# Reading a nanobody interface on a TonB domain

The target, a TonB C-terminal domain-containing protein from Pseudomonadota: MILALLLQTAMPPMPAWDMMPPLRLREERHVSAESSQFVAGEYAQGHCARPGAMPHLSLDVALLIDHDGTVAASVPRAIDCPTVEQFAAGLATGWARGNLARRARRIGWYRLRLDFDWTG

The starting nanobody: QVQLVESGGGLVQTGGSLRLSCAASGRTSDIFNVGWFRQAPGKEREFVSSIFIEIGAPFYANSVKGRFTISRDNAKNTVYLQMNSLKAEDTAVYYCAAGTTTSSDGDPFGGFDYWGQGTQVTVSS

Structure prediction before any mutation:
């Protein structure tokens, strides 16, 4: 009972961002114009703590990959903008599902970069 | 190969509440996000709310923020839209939509591949 509970709740610690290998996808994914517009809107409406940024954002998400490409955890890089952070975590999780290159199927933490661009 | 069935629509007075349900069946493990859209007569279909199924992160159109709440019950493969403080402007057919990672790129605002038939919501004064 106790051992089984510990195994159910245990999660390996996330390494430093620069120590995580990049997650390699079988099919490359790209942030849609609609997704970039959402991020731009969050900055324009003041929902992010930092004032308006350049018309682009690069945001890393850490993904804990388990057996068969299951995403066991997703941790967006903190940029003091919870709505954009949660959005990026959702996108990265969706990009990874069923889409890992064979080399990226080993259990562990990986990082995935999302590039949002709203230059007109 | 995903089927969506909406329910919970009806007639309600201004200020009232309704709860819409979207029951998913078929290959539900492929669903990444679920959204609610609405279309009033003579208007284009518009985004209302969406949720990333795995992490439970919700998103709302500005017109419904604070009044509507989207939630999910993954055990039942069902997404709910709780609609409070309803206004005449909320009158529309409400559609549930679902996206997979392949077709939607996970976009909570567009790229949905599967749609329900819709449920009518009418708000009267």
């Amino acid at each position: 009972m106790i051992l089984a509970l510990l195994l159910q709740t245990a999660m390996p610690p996330m390494p430093a961002w620069d120590m995580m290998p990049p997650l390699r996808l079988r099919e490359e994914r790209h942030v849609s114009a609609e997704s970039s517009q959402f991020v731009a809107g969050e900055y324009a409406q003041g929902h992010c703590a930092r004032p308006g940024a350049m018309p682009h954002l690069s945001l890393d998400v850490a993904l804990l990959i388990d057996h068969d490409g299951t995403v066991a955890a997703s941790v967006p890089r903190a940029i003091d903008c919870p709505t954009v952070e949660q959005f990026a975590a959702g996108l990265a999780t969706g990009w990874a599902r069923g889409n890992l290159a064979r080399r990226a199927r080993r259990i562990g933490w990986y990082r995935l970069r999302l590039d949002f661009d709203w230059t007109g | 190969q995903v089927q969506l069935v909406e329910s919970g629509g009806g007639l309600v007075q201004t200020g009232g509440s309704l709860r819409l349900s979207c029951a998913a069946s078929g290959r539900t493990s492929d669903i990444f996000n679920v959204g609610w859209f609405r279309q009033a007569p003579g208007k284009e279909r518009e985004f209302v709310s969406s949720i990333f199924i795995e992490i439970g992160a919700p998103f709302y159109a500005n017109s419904v923020k604070g009044r509507f709440t989207i939630s999910r019950d993954n055990a039942k493969n069902t997404v709910y839209l709780q609609m409070n403080s309803l206004k005449a402007e909320d009158t529309a057919v409400y559609y549930c939509a679902a996206g997979t990672t392949t077709s939607s790129d996970g976009d909570p605002f567009g790229g949905f591949d599967y749609w329900g038939q819709g449920t009518q919501v009418t708000v009267s004064s």

The site comprises a target helix running through Phe87, Gly90 and Gly94, a neighbouring helix bearing Glu34 and Phe38, and loops carrying Arg29, His30, Ser32 and Arg97. All structures and binding effects here come from computation, not experiment.

Numbering is sequential along each chain, not by an antibody scheme. Mutations are always in the binder, and each mutant is compared with the reference, the best design so far.

## 1. E54D

Problem: Binder Glu54, in CDR2, forms a salt bridge with target Arg97. Is E54D predicted to enhance affinity, reduce it or leave it unchanged?

Solution: Enhance it, and this mutant becomes the reference. Asp54 keeps the bridge and adds contact with target Thr93. The shorter side chain probably holds the same charge more snugly against the helix.

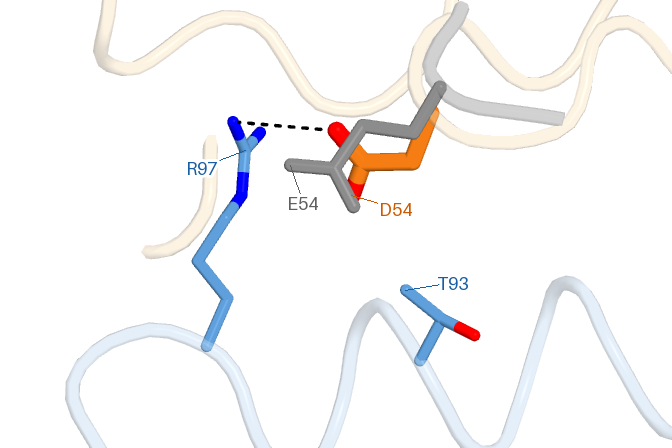
E54D beside target Thr93 and Arg97, with the old side chain gray, the new one orange and target residues blue. Each close-up shows one of several predicted models, with close polar atoms joined by dashes; the text counts only contacts that most of the models share.

## 2. A57M+T102S+D105T

Problem: In CDR2, Ala57 grazes target Gln86. In CDR3, Thr102 has no lasting contact, and Asp105 only brushes the target around Arg29 and Trp95. Rate A57M+T102S+D105T as positive, negative or null for predicted affinity.

Solution: Positive, most likely, and all three mutations carry forward. Met57 lies against target Phe38, Thr83, Gln86 and Phe87, Thr105 makes a backbone hydrogen bond to target Trp95, and Ser102 stays free. Methionine plausibly fills a hydrophobic patch, but no mutation can take the credit alone.

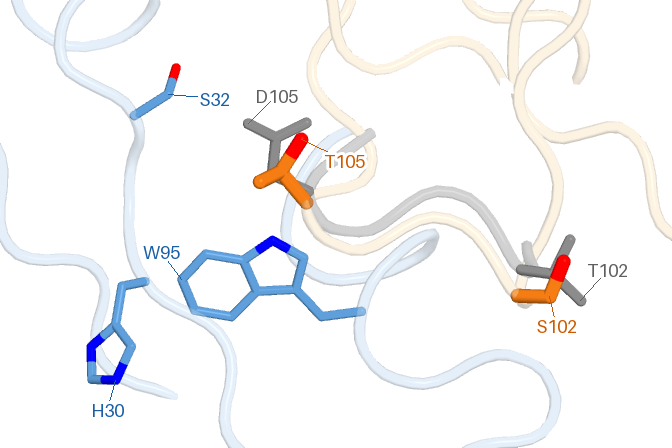
D105T and T102S with target His30, Ser32 and Trp95.

## 3. D107Q

Problem: Asp107, in CDR3, hydrogen-bonds to target Ser32 but sits near the like charge of target Glu34. Would the binder be expected to bind better or worse after D107Q?

Solution: Much worse, apparently, and the model cannot place it reliably. Removing the charge may matter less than losing a short hydrogen-bond acceptor.

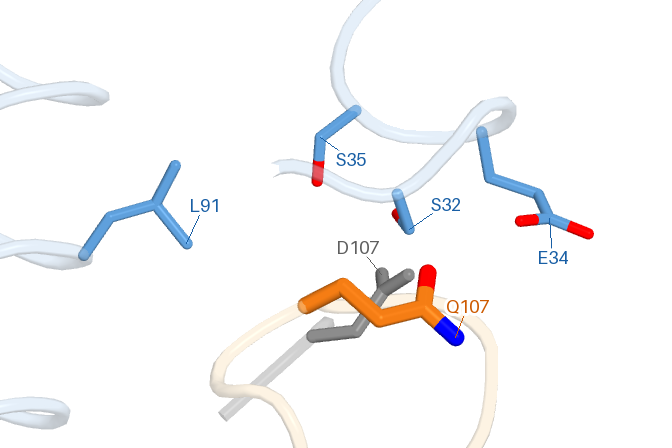
D107Q with target Ser32, Glu34, Ser35 and Leu91.

## 4. D107G

Problem: D107G removes the side chain that bonds to target Ser32. What is the net effect on predicted binding?

Solution: A net loss. Gly107 only skims target Ser35 and Leu91, and binder Thr105 loses its bond to target Trp95. Aspartate may help hold this loop in position.

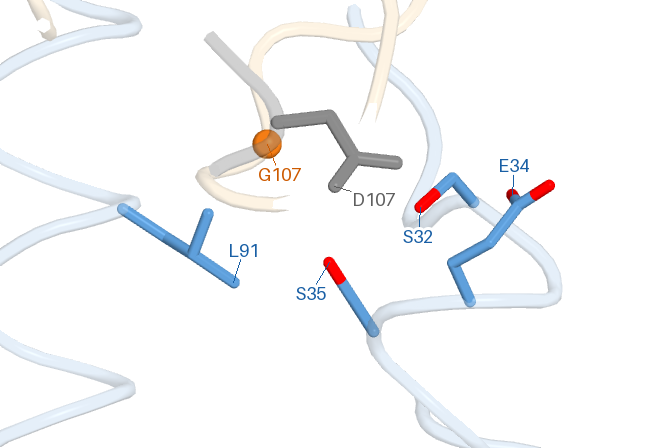
D107G with target Ser32, Glu34, Ser35 and Leu91.

## 5. I55T

Problem: Ile55, in CDR2, rests against target Gln86. Categorise I55T by its predicted effect on affinity.

Solution: Affinity-neutral, so the reference stands. The smaller, polar Thr55 makes no persistent contact, suggesting that isoleucine contributes little here.

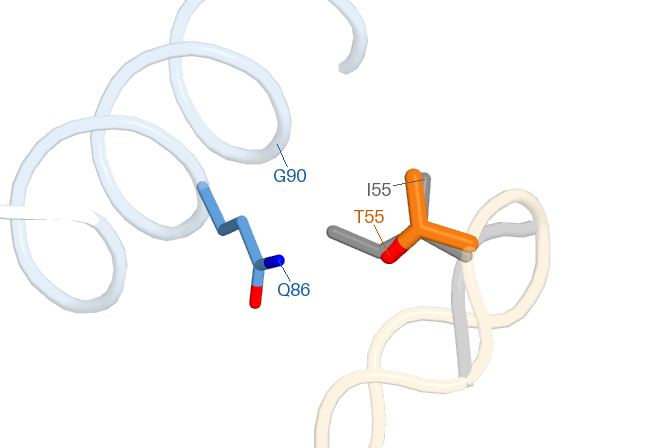
I55T with target Gln86 and Gly90.

## 6. D107L

Problem: D107L puts a hydrophobic side chain where Asp107 meets target Ser32 and Glu34. Is that positive, negative or null for computed affinity?

Solution: Negative, most likely. Leu107 bonds through its backbone to target Ser35, but the Ser32 bond goes, and binder Phe109 leaves target Phe87. As with glutamine and glycine, relief from charge repulsion seems not to repay the loss of aspartate's bond.

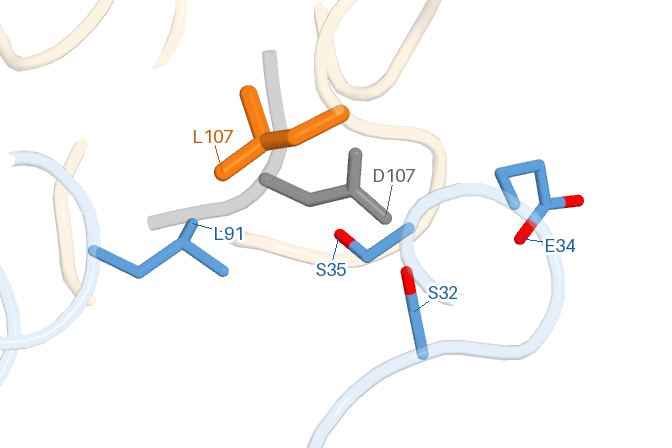
D107L with target Ser32, Glu34, Ser35 and Leu91.

## 7. F52P

Problem: Phe52, in CDR2, covers target Phe87, Gly90 and Leu91. Should we expect better or worse binding after F52P?

Solution: Neither. Predicted binding is similar, and the reference stays. Pro52 makes no steady contact, but binder Asp54 gains target Gly90 and Thr93, and binder Ile55 forms a backbone bond to target Gln86. These neighbours may compensate for the missing ring.

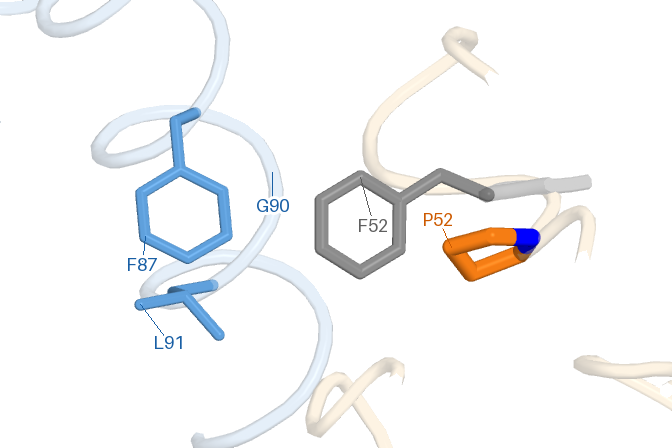
F52P with target Phe87, Gly90 and Leu91.

## 8. M57L

Problem: Binder Met57 spans target Phe38, Thr83, Gln86 and Phe87. What does M57L do to modelled binding overall?

Solution: It brings a large net loss. Leu57 retains only Gln86. Leucine is also hydrophobic, but its branched shape probably cannot follow the surface as the longer, flexible methionine does.

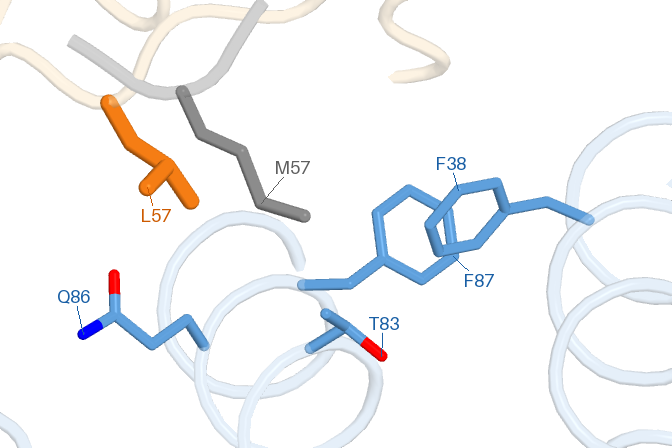
M57L with target Phe38, Thr83, Gln86 and Phe87.

## 9. P108F

Problem: Pro108, in CDR3, sits against target Phe87. In the prediction, is P108F affinity-enhancing, affinity-reducing or affinity-neutral?

Solution: Strongly affinity-reducing. Phe108 still touches Phe87, but binder Met57 loses target Phe38, Thr83 and Phe87. The larger ring may crowd methionine out, and the loop also gives up proline's rigidity.

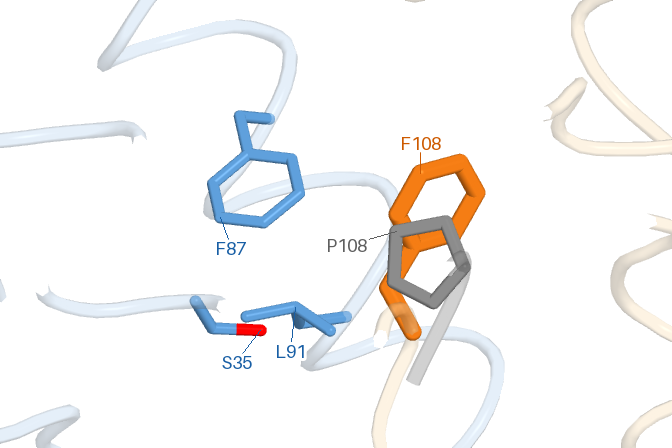
P108F with target Ser35, Phe87 and Leu91.

## 10. F32I

Problem: Binder Phe32, in CDR1, lies on target Gly94. Rate F32I for predicted affinity.

Solution: Strongly positive, most likely, and this mutant is the new reference. Ile32 still touches Gly94. Binder Asp54 and Ile55 regain target Thr93 and Gly90 respectively, and binder Ser104 forms a backbone-to-backbone hydrogen bond with target His30. Glycine leaves the helix surface flat, so a smaller partner may let the surrounding loops settle closer.

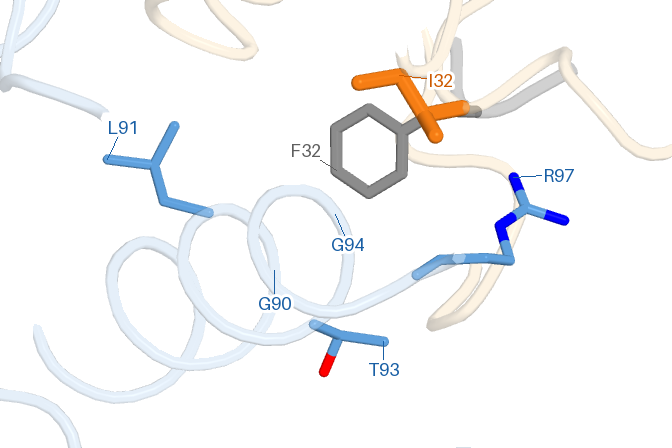
F32I with target Gly90, Leu91, Thr93, Gly94 and Arg97.

## 11. G106V

Problem: Gly106, in CDR3, lightly touches target Leu91 and Trp95. Is binding predicted to be better or worse after G106V?

Solution: Far worse, apparently. Val106 contacts target Gly94 and Trp95, but binder Ser104 loses its bond to target His30, and binder Thr105 leaves target His30 and Ser32. The added bulk probably displaces the loop.

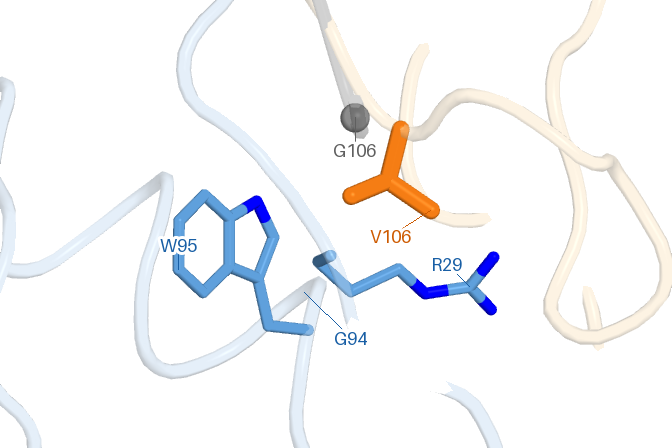
G106V with target Arg29, Gly94 and Trp95.

## 12. S103E+T105L+P108I

Problem: In CDR3, Ser103 makes a backbone bond to target Arg29. Thr105 touches target His30 and Ser32 and bonds to Trp95, while Pro108 meets target Phe87. What net effect is predicted for S103E+T105L+P108I?

Solution: A large net loss, with no trustworthy binding arrangement. Enlarging all three residues may distort the loop, but we cannot single out a cause.

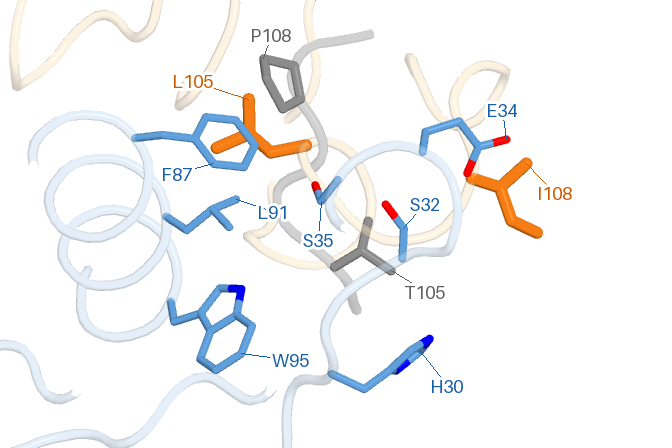
T105L and P108I, laid onto the reference's pose, with target His30, Ser32, Phe87 and Trp95.

## 13. I32W

Problem: Binder Ile32 contacts target Gly94. How would you categorise the computed effect of I32W on affinity?

Solution: Sharply affinity-reducing. Trp32 still reaches Gly94, but the contacts with target Thr93, Gly90 and His30 that arrived with isoleucine disappear. Like phenylalanine, tryptophan seems to hold the binder away from the helix.

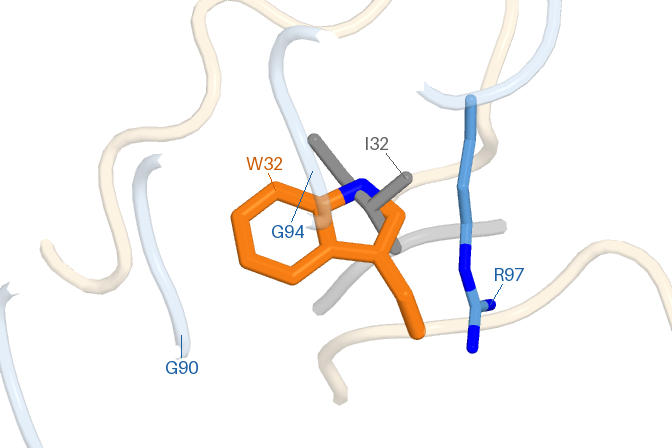
I32W with target Gly90, Gly94 and Arg97.

## 14. F59T

Problem: Phe59, in CDR2, lies against target Phe38 and Phe87. Is F59T positive, negative or null for modelled affinity?

Solution: Negative, most likely. Thr59 touches both rings, while binder Ser104 and Thr105 lose target His30. A small polar residue presumably covers this aromatic patch less well, though the local contacts do not explain the change in CDR3.

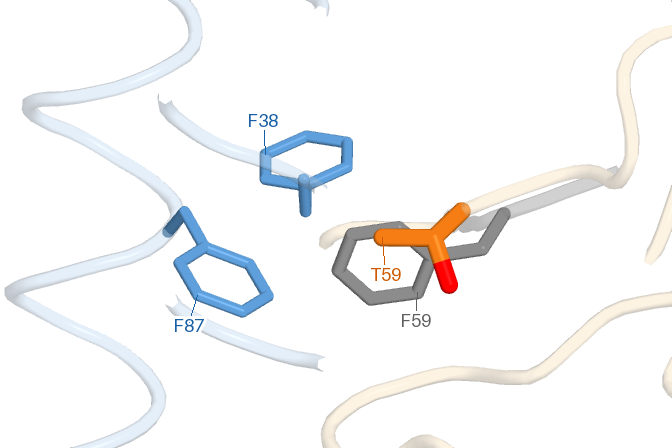
F59T with target Phe38 and Phe87.

## 15. D54E+S102R+S104N

Problem: Binder Asp54 touches target Thr93 and pairs with Arg97. Binder Ser102 grazes target Arg29, and binder Ser104 bonds to the backbone of target His30. Would you expect better or worse binding after D54E+S102R+S104N?

Solution: Much worse, by the prediction. Glu54 only brushes Thr93 and Arg97, Arg102 finds no stable partner, and Asn104 skims Arg29 without the His30 bond. This agrees with the earlier preference for Asp54, although any of the mutations could contribute.

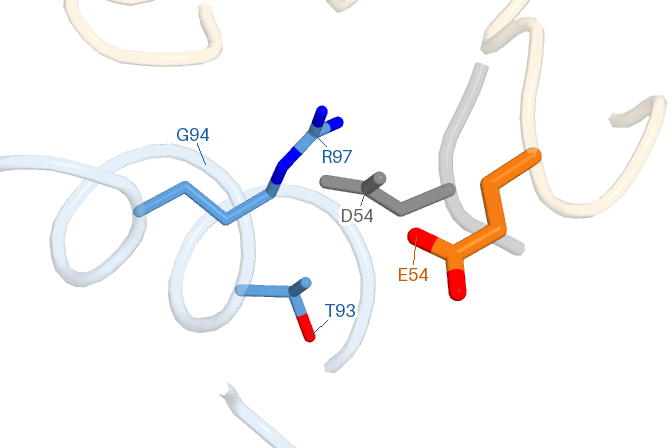
D54E with target Thr93, Gly94 and Arg97.

## 16. F52Y+G106L+D107G

Problem: Binder Phe52 covers target Phe87, Gly90 and Leu91. Binder Gly106 brushes target Leu91 and Trp95, and binder Asp107 bonds to target Ser32. What is the predicted net effect of F52Y+G106L+D107G?

Solution: A large net loss, and the modelled placement is uncertain. Bulk at 106 and glycine at 107 have each fared poorly alone, so they may account for it. The effect of Tyr52 remains unknown.

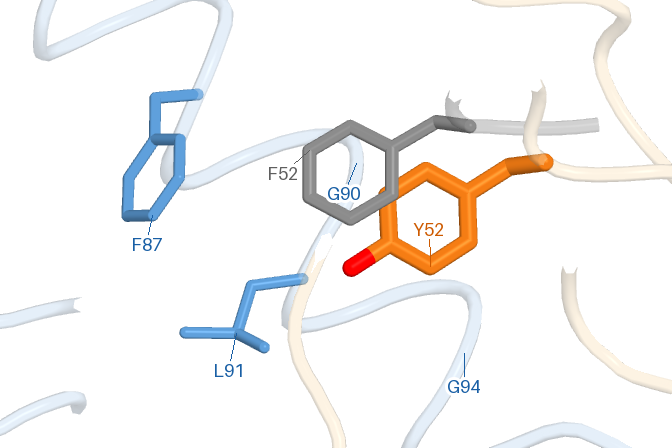
F52Y with target Phe87, Gly90, Leu91 and Gly94.

## The resulting design

The best design is mutant 10, which carries F32I+E54D+A57M+T102S+D105T. It has a confidently modelled interface and is predicted to bind far better than the start.

Its sequence: QVQLVESGGGLVQTGGSLRLSCAASGRTSDIINVGWFRQAPGKEREFVSSIFIDIGMPFYANSVKGRFTISRDNAKNTVYLQMNSLKAEDTAVYYCAAGTTSSSTGDPFGGFDYWGQGTQVTVSS

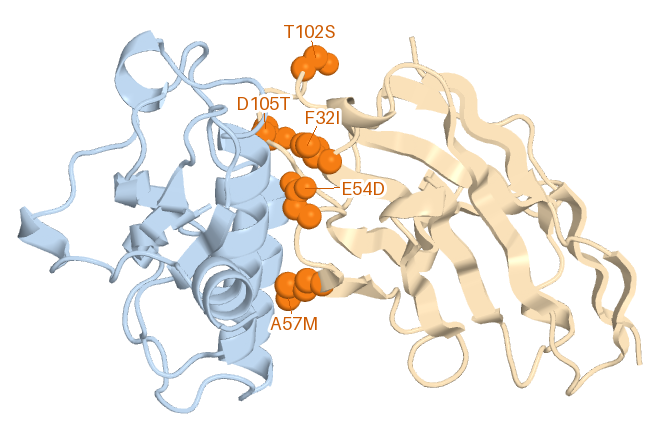
The final complex, with the target pale blue, the binder pale orange and side chains that differ from the start as orange spheres.

## What this target wants

Around target Phe38 and Phe87, the predictions favor hydrophobic cover of the right shape: flexible Met57, aromatic Phe59 and compact Pro108, with binder Phe109 alongside. Over target Gly94 they favor isoleucine at binder position 32, rather than an aromatic ring. Target Arg97 takes backbone bonds from CDR1 and a salt bridge, preferably from the short Asp54.

Along target Arg29, His30 and Ser32, they favor small, mostly polar residues at binder positions 103 to 107. That includes glycine at 106 and aspartate at 107, despite nearby target Glu34.

Binder positions 52 and 55 each tolerate the smaller residue tried there. The changes to avoid are added bulk at 32, 106 or 108, leucine at 57, threonine at 59 and loss of Asp107.